# Nanobody design against RaiA

The target is ribosome-associated translation inhibitor RaiA from Myxococcia.

Target sequence: MATKPVVAISFKDIAVNESVRETLDLACARLAEEFPEITRFELTLSPDGSGFAAHAHVTGRNTDVPTHAQAPEIGEAAHALVDKLERQLRKVHDKHIFSPRRDAQKDPAKRRNGE

Starting nanobody, numbered sequentially along the chain: QVKLEESGGGLVQAGGSLRLSCAASGRTLNNYIFGWFRQTPGKERELVAAINWSSGSTHYADSVKGRFTISRDNAKSTVYLQMNSLKPEDTAVYYCAALGYISFDLYWGPGTQVTVSS

In silico complex, binder last:
């Protein structure tokens, strides 16, 4: 049974931007659909110089992905964060799809039978 | 670009059911995730349910899980929210939203009122 991940979106040292929060809620819902191993999204937007920083820490089964992005505008920072996060999650996800099951194997796979 | 229009809101007694519809038009929906948000006066909109248009995969807020079902009909370009076992705390304006996850653009419908009375 798939468990819905927790999505926590925070605005530190800046006013809450409701449009950005709503956008990130949907973006996280889409990422959760594509990467069902995720159990928690933690996203933070904050000022960074004259622009904005966005940070994500996404965790779940065999998954622990920290990501950040920066941009002059808050919506751009959020977009860059989501794009970067998706790429990193895909790398982690693809690695685990192709990993052999280790606890069921004592010896290396036999390589000499008729391939 | 994407235009959204909700329908199906109204007054219903507690324990009852309603089905909301969100008709979408304007472009191909394949790279969009659709959501139903709800809002009470003085509070922020909260995501209630979401559906990926192409895959049909769904997402629900804890407060509605098991009572609400989101679905879509490709032929009618319509997203639905079936709301069962309604409670007075479900009273809100319900908004349909669509996010293009490639273009990162967010579109809203005008909203439909749902009122659940005792």
């Amino acid at each position: 049974m798939a468990t819905k991940p927790v999505v926590a979106i925070s605005f530190k040292d800046i006013a809450v931007n409701e449009s950005v929060r709503e956008t990130l809620d949907l973006a996280c819902a889409r990422l959760a659909e594509e990467f069902p191993e995720i159990t928690r999204f933690e996203l933070t937007l904050s000022p960074d110089g004259s622009g904005f920083a966005a940070h994500a820490h996404v965790t779940g089964r065999n998954t622990d992905v920290p990501t950040h992005a920066q941009a002059p505008e808050i919506g751009e920072a959020a977009h860059a964060l989501v794009d970067k996060l998706e790429r990193q999650l895909r790398k982690v996800h693809d690695k685990h799809i192709f990993s052999p099951r280790r606890d069921a194997q004592k010896d290396p796979a036999k390589r000499r039978n008729g391939e | 670009q994407v235009k959204l229009e909700e329908s199906g809101g109204g007054l219903v007694q507690a324990g009852g059911s309603l089905r909301l519809s969100c008709a979408a038009s304007g472009r191909t929906l394949n790279n969009y995730i659709f959501g139903w948000f709800r809002q009470t006066p003085g509070k922020e909109r909260e995501l209630v349910a979401a559906i990926n248009w192409s895959s049909g995969s769904t997402h629900y807020a804890d407060s509605v899980k098991g009572r609400f079902t989101i679905s879509r009909d490709n032929a009618k370009s319509t997203v639905y929210l079936q709301m069962n076992s309604l409670k007075p705390e479900d009273t809100a304006v319900y908004y349909c939203a669509a996010l293009g996850y490639i273009s990162f653009d967010l579109y809203w419908g005008p909203g439909t009122q749902v009122t659940v009375s005792s």

All structures and binding outcomes here are computed predictions, not measurements.

1. N52Y replaces an asparagine in the nanobody's CDR2 that lies against target E33 and hydrogen bonds to it. Once N52Y is introduced, the predicted interaction weakens sharply. The candidate has no reliable docked position, perhaps because the ring is too large for the space beside E33. The starting sequence remains the working design.

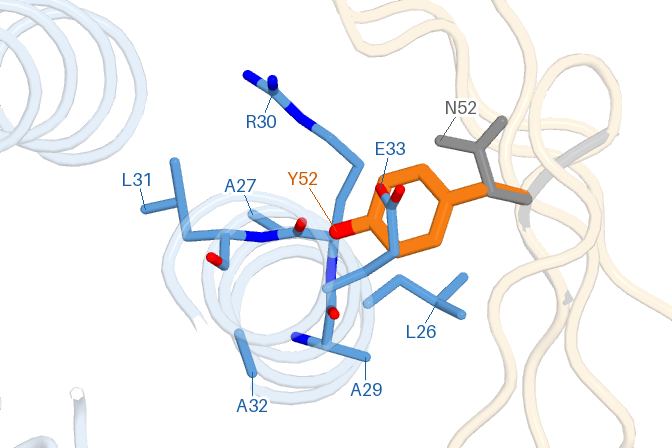
N52Y overlaid on the earlier pose near target A29, R30 and E33, with the old side chain gray, the new one orange and target residues blue. Here and below, any dashes link polar atoms that lie close in one sampled model; only those that persist from model to model count as bonds in the text.

2. F34V replaces a CDR1 phenylalanine that only grazes target L26. Predicted binding by this candidate trails the working design by a wide margin. The valine makes no consistent target contact, and nanobody L47 loses target D25. The effect may be indirect, through the nanobody's own packing. F34 stays.

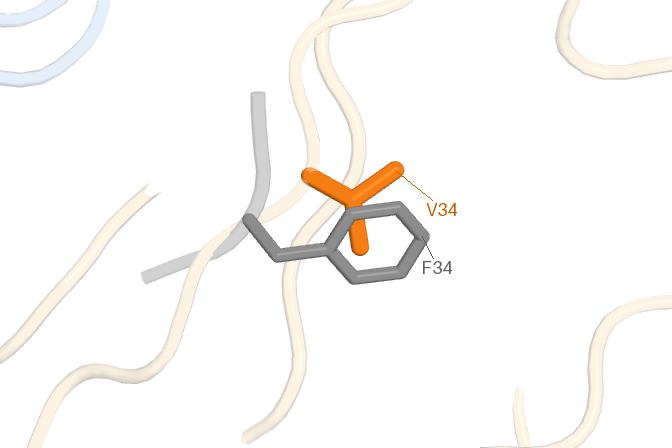
F34V, with no target residue near enough to draw.

3. L106Y changes a CDR3 leucine that rests on target T23. If we introduce L106Y, the prediction is much looser binding. No dependable binding arrangement emerges, which suggests that a long, rigid ring fits poorly against this part of the helix. The leucine is retained.

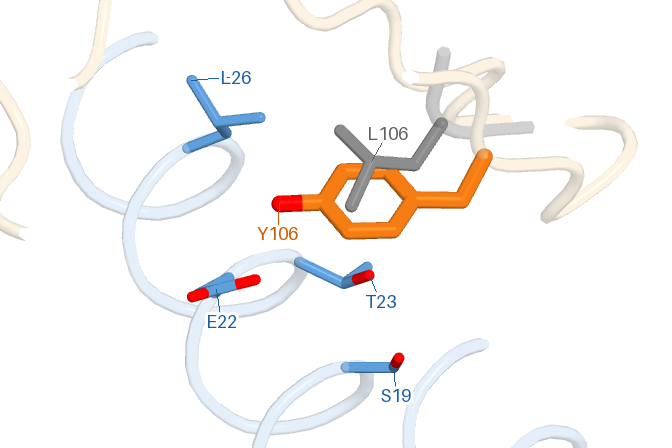
L106Y beside target S19, E22, T23 and L26.

4. N52R returns to the asparagine that hydrogen bonds to target E33. It leaves the nanobody a far weaker predicted binder, with no trustworthy placement on the target. Arginine could in principle pair with the glutamate, but like tyrosine it is much larger than asparagine, so space may matter more than charge. N52 is kept.

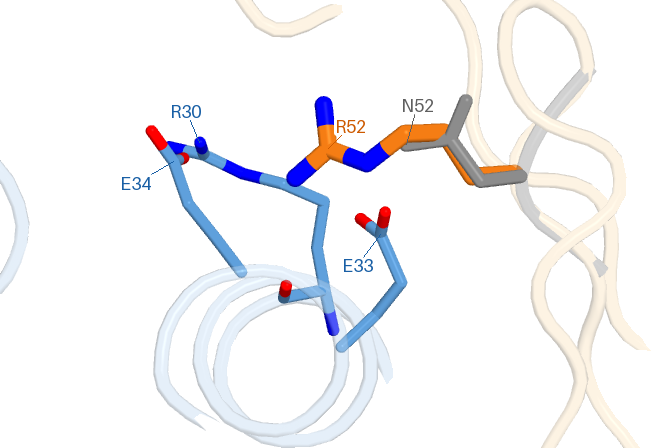
N52R overlaid on the earlier pose, with target R30, E33 and E34.

5. I102S replaces a CDR3 isoleucine in marginal contact with target H79. With this replacement, predicted affinity increases. The backbone of S102 now hydrogen bonds to H79, and nanobody L106 extends its contact to target E22. Shedding a hydrophobic side chain that did little at the interface may let the loop settle better. I102S enters the working design.

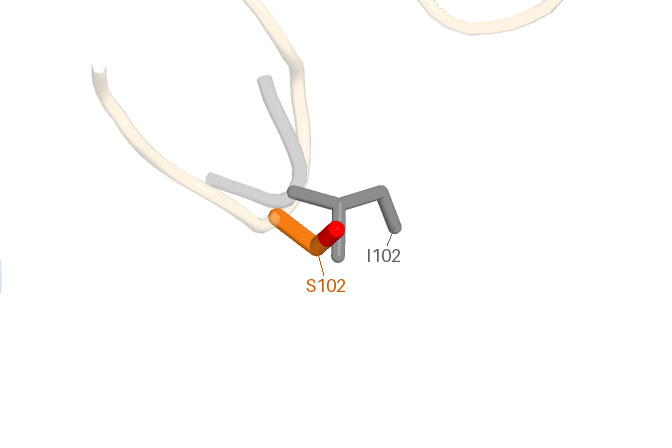
I102S, with no target residue within drawing range.

6. L99I alters a CDR3 leucine that sits against target T23, L26 and A27. The result is a large predicted affinity loss, and the complex cannot be modelled with confidence. Isoleucine is the same size but branches closer to the backbone, so this site appears sensitive to shape. The working design keeps L99.

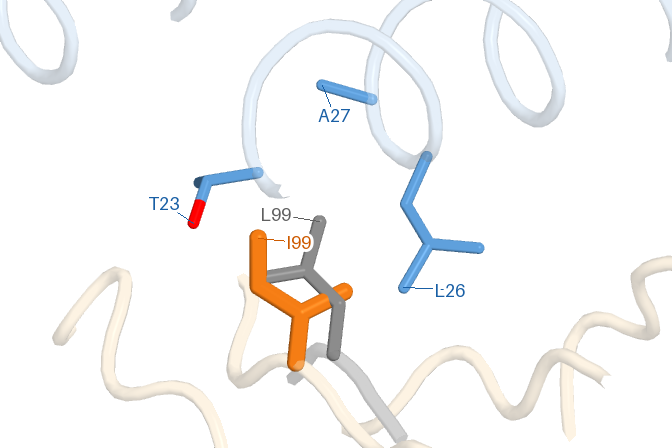
L99I with target T23, L26 and A27.

7. S103L replaces a CDR3 serine that just brushes target H79. Once S103L is introduced, the modelled interaction weakens greatly. The leucine reaches target T23, A27, H79 and V82, the backbones of nanobody N31, L99 and G100 gain hydrogen bonds to target R30, and nanobody E44 moves away from the like charge of target E18. However, nanobody Y101 leaves R30 and S102 loses its bond to H79. The new contacts seem to come at the cost of a better loop arrangement, and the replacement is dropped.

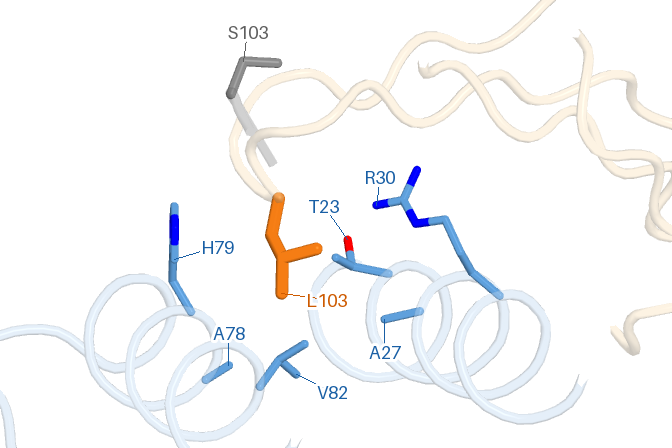
S103L with target T23, A27, R30, A78, H79 and V82, the earlier nanobody overlaid on the new pose.

8. L99F revisits the leucine that meets target T23, L26 and A27. The candidate's predicted binding falls far short of the working design's. Phenylalanine touches the same residues, but nanobody L47 loses target D25, possibly because the ring shifts the two proteins. Taken with L99I, this suggests that hydrophobicity alone is not enough here. L99 stays.

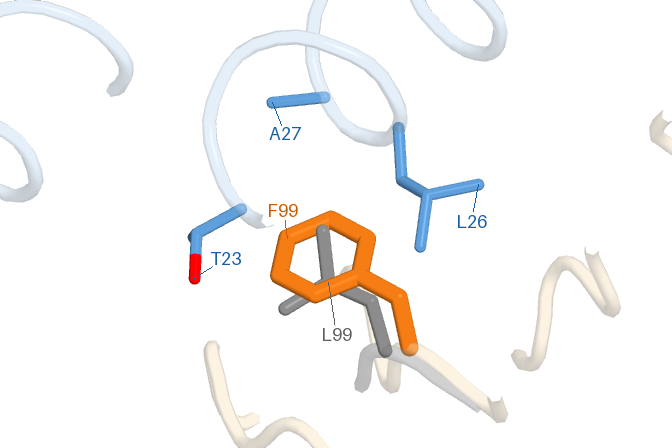
L99F with target T23, L26 and A27.

9. A50V enlarges a CDR2 alanine that lightly touches target L26 and A29. If we introduce A50V, predicted binding holds about steady. The valine presses against A29, while nanobody H59 loses A29 and nanobody I33 loses L26. The gain and losses plausibly cancel, and the working design is unchanged.

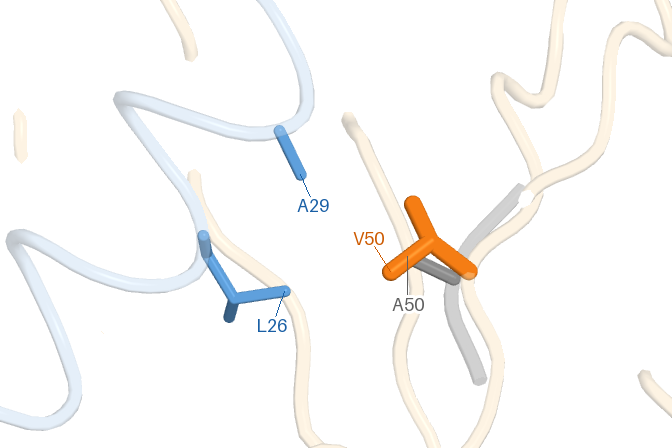
A50V beside target L26 and A29.

10. G35N adds a side chain to a CDR1 glycine at the edge of contact with target L26. It leaves the nanobody a much weaker binder in the model, without a credible docked position. There may be little room here, and a polar amide is a poor partner for leucine. The glycine is retained.

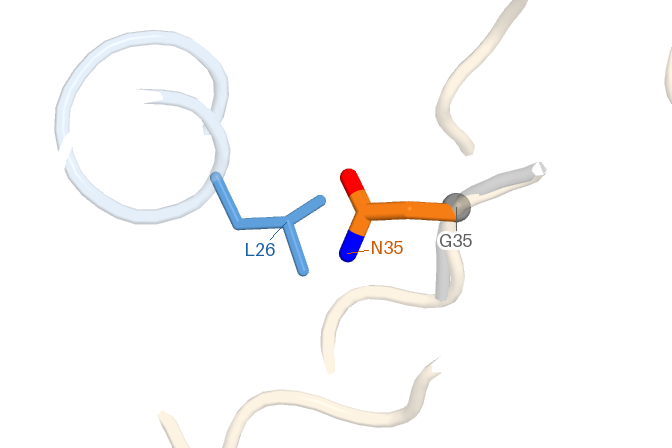
G35N overlaid on the earlier pose, with target L26.

11. L106S replaces the CDR3 leucine that now covers target E22 and T23. With this replacement, affinity will probably decrease steeply. The candidate's placement is uncertain. Since both the smaller serine and the larger tyrosine fare badly, the position seems to need a medium-sized nonpolar side chain. L106 stays.

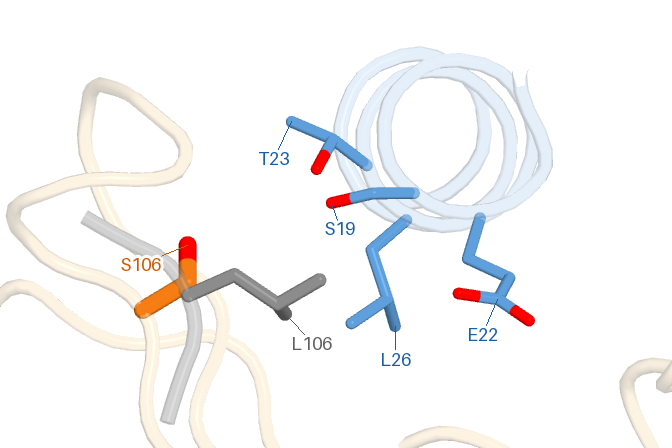
L106S overlaid on the earlier pose, with target S19, E22, T23 and L26.

12. S57G removes a CDR2 side chain that, in the working design, lies against target E33 and hydrogen bonds to it. The result is a predicted affinity gain. Glycine hardly reaches E33, so the contacts do not explain the gain, although its backbone freedom might suit the CDR2 turn. S57G joins I102S in the working design.

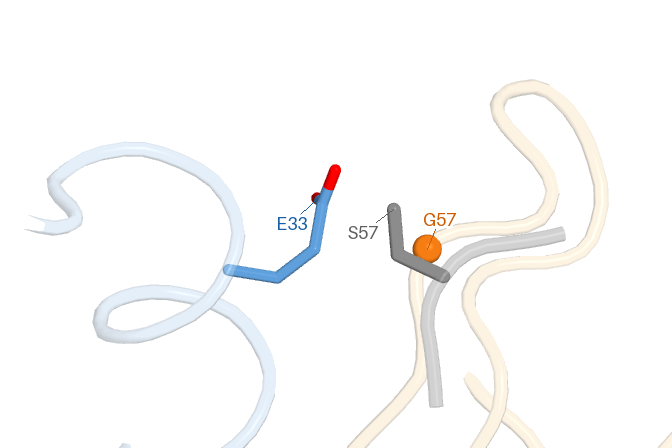
S57G beside target E33.

13. F104Q replaces a CDR3 phenylalanine that bridges target T23 on one helix and A78, H79 and V82 on another. Once F104Q is introduced, the predicted interaction becomes far weaker. The glutamine hydrogen bonds to H79, including its backbone, and still touches V82, but gives up T23 and A78. Those bonds apparently cannot make up for a ring filling the largely nonpolar groove. F104 is kept.

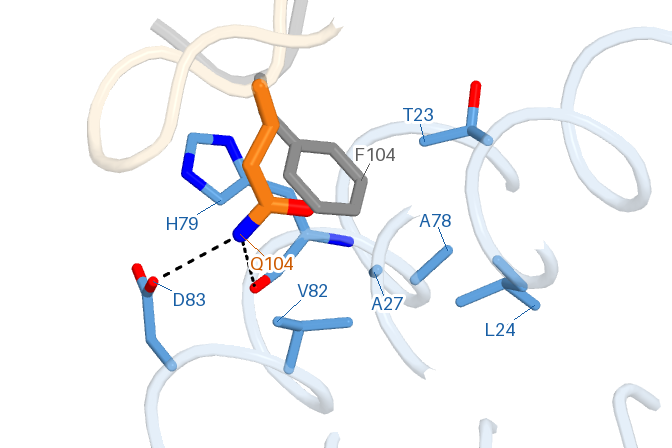
F104Q among target T23, A27, A78, H79 and V82.

14. Y101W changes a CDR3 tyrosine that leans on target R30. Predicted binding by this candidate surpasses that of the working design. The tryptophan keeps R30, adds target A27, L31, V82 and E86, and hydrogen bonds to E86, while nanobody F104 gains A27. The broader indole probably helps by spanning both helices and offering its NH to the glutamate. Y101W is carried forward.

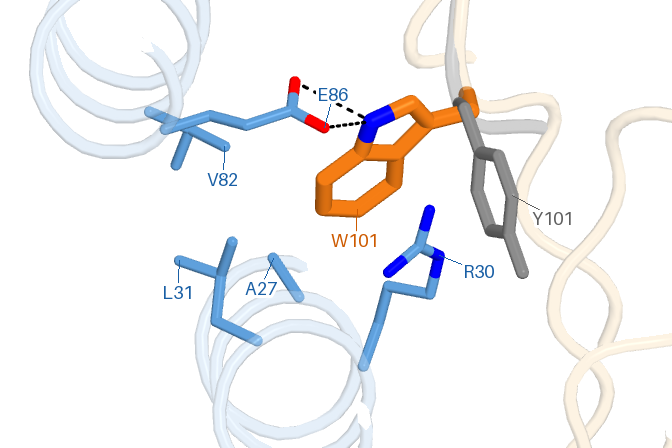
Y101W with target A27, R30, L31, V82 and E86.

15. F34L returns to the CDR1 phenylalanine that skims target L26. If we introduce F34L, we expect roughly steady binding. The leucine is just as peripheral, and nanobody F37 gains contact with target D25. An aromatic ring appears unnecessary here, but the replacement offers no clear advantage and is not adopted.

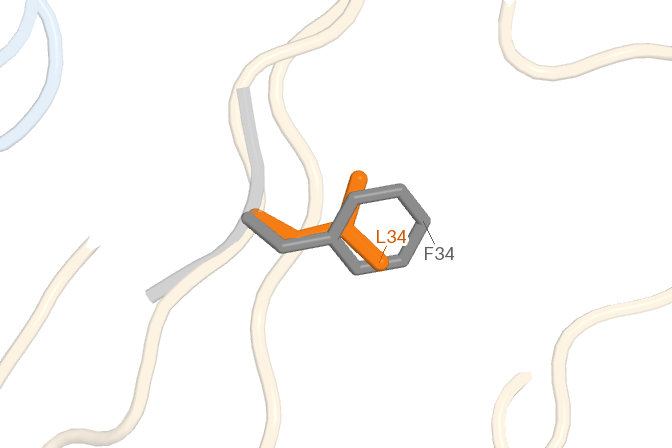
F34L, with no target residue close enough to show.

16. F34N puts a polar residue in place of the same phenylalanine, on the fringe of target L26. It leaves the nanobody about equally good as a predicted binder, so F34 stays. Asparagine also makes only faint contact with L26. Of the replacements here, only valine lowers predicted binding, perhaps because it branches next to the backbone, though it was tried in an earlier working design.

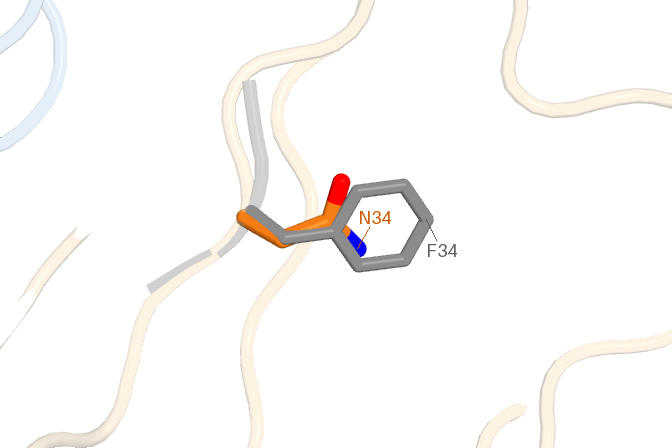
F34N, with no target residue near enough to appear.

The best design overall is S57G/Y101W/I102S. It is predicted to bind far better than the starting nanobody, and its interface is modelled with confidence.

Final sequence: QVKLEESGGGLVQAGGSLRLSCAASGRTLNNYIFGWFRQTPGKERELVAAINWSSGGTHYADSVKGRFTISRDNAKSTVYLQMNSLKPEDTAVYYCAALGWSSFDLYWGPGTQVTVSS

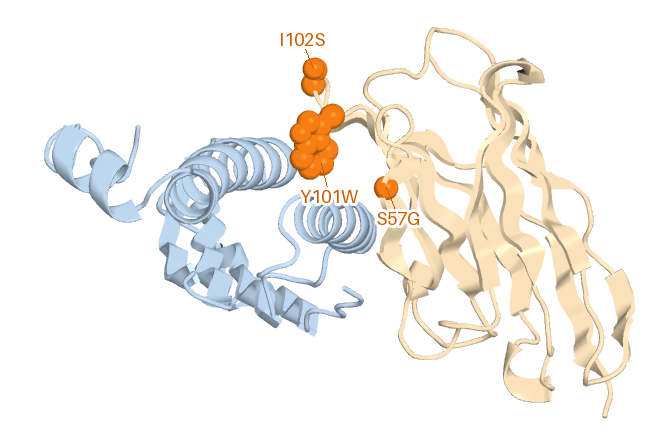
The final complex, with the target pale blue, the nanobody pale orange and the side chains that differ from the start as orange spheres.

The predictions favor a binder that covers the target's helical face from R21 to E33 and reaches across to A78, H79, V82 and E86. Nanobody CDR3 carries much of this interface. It does best with leucine at 99 against target T23, L26 and A27, leucine at 106 against E22 and T23, phenylalanine at 104 between the helices, and tryptophan at 101, which combines broad packing with a hydrogen bond to E86. Serine is preferred at 102, where the backbone bonds to target H79, and at 103.

Around this core, nanobody I33, F37, L47 and W108 cover the patch formed by target E22, D25, L26 and R30. Nanobody E44 and the R45 backbone hold target R21, and nanobody S55 hydrogen bonds to target E33. None of these positions was varied, so their roles rest on the modelled structure alone.

On the nanobody, the predictions favor glycine at 35 and 57 and disfavor bulky residues at 52, valine at 34, and reshaping the leucines at 99 and 106. They also argue against trading the ring at 104 for hydrogen bonds, or adding contacts that disturb the rest of CDR3.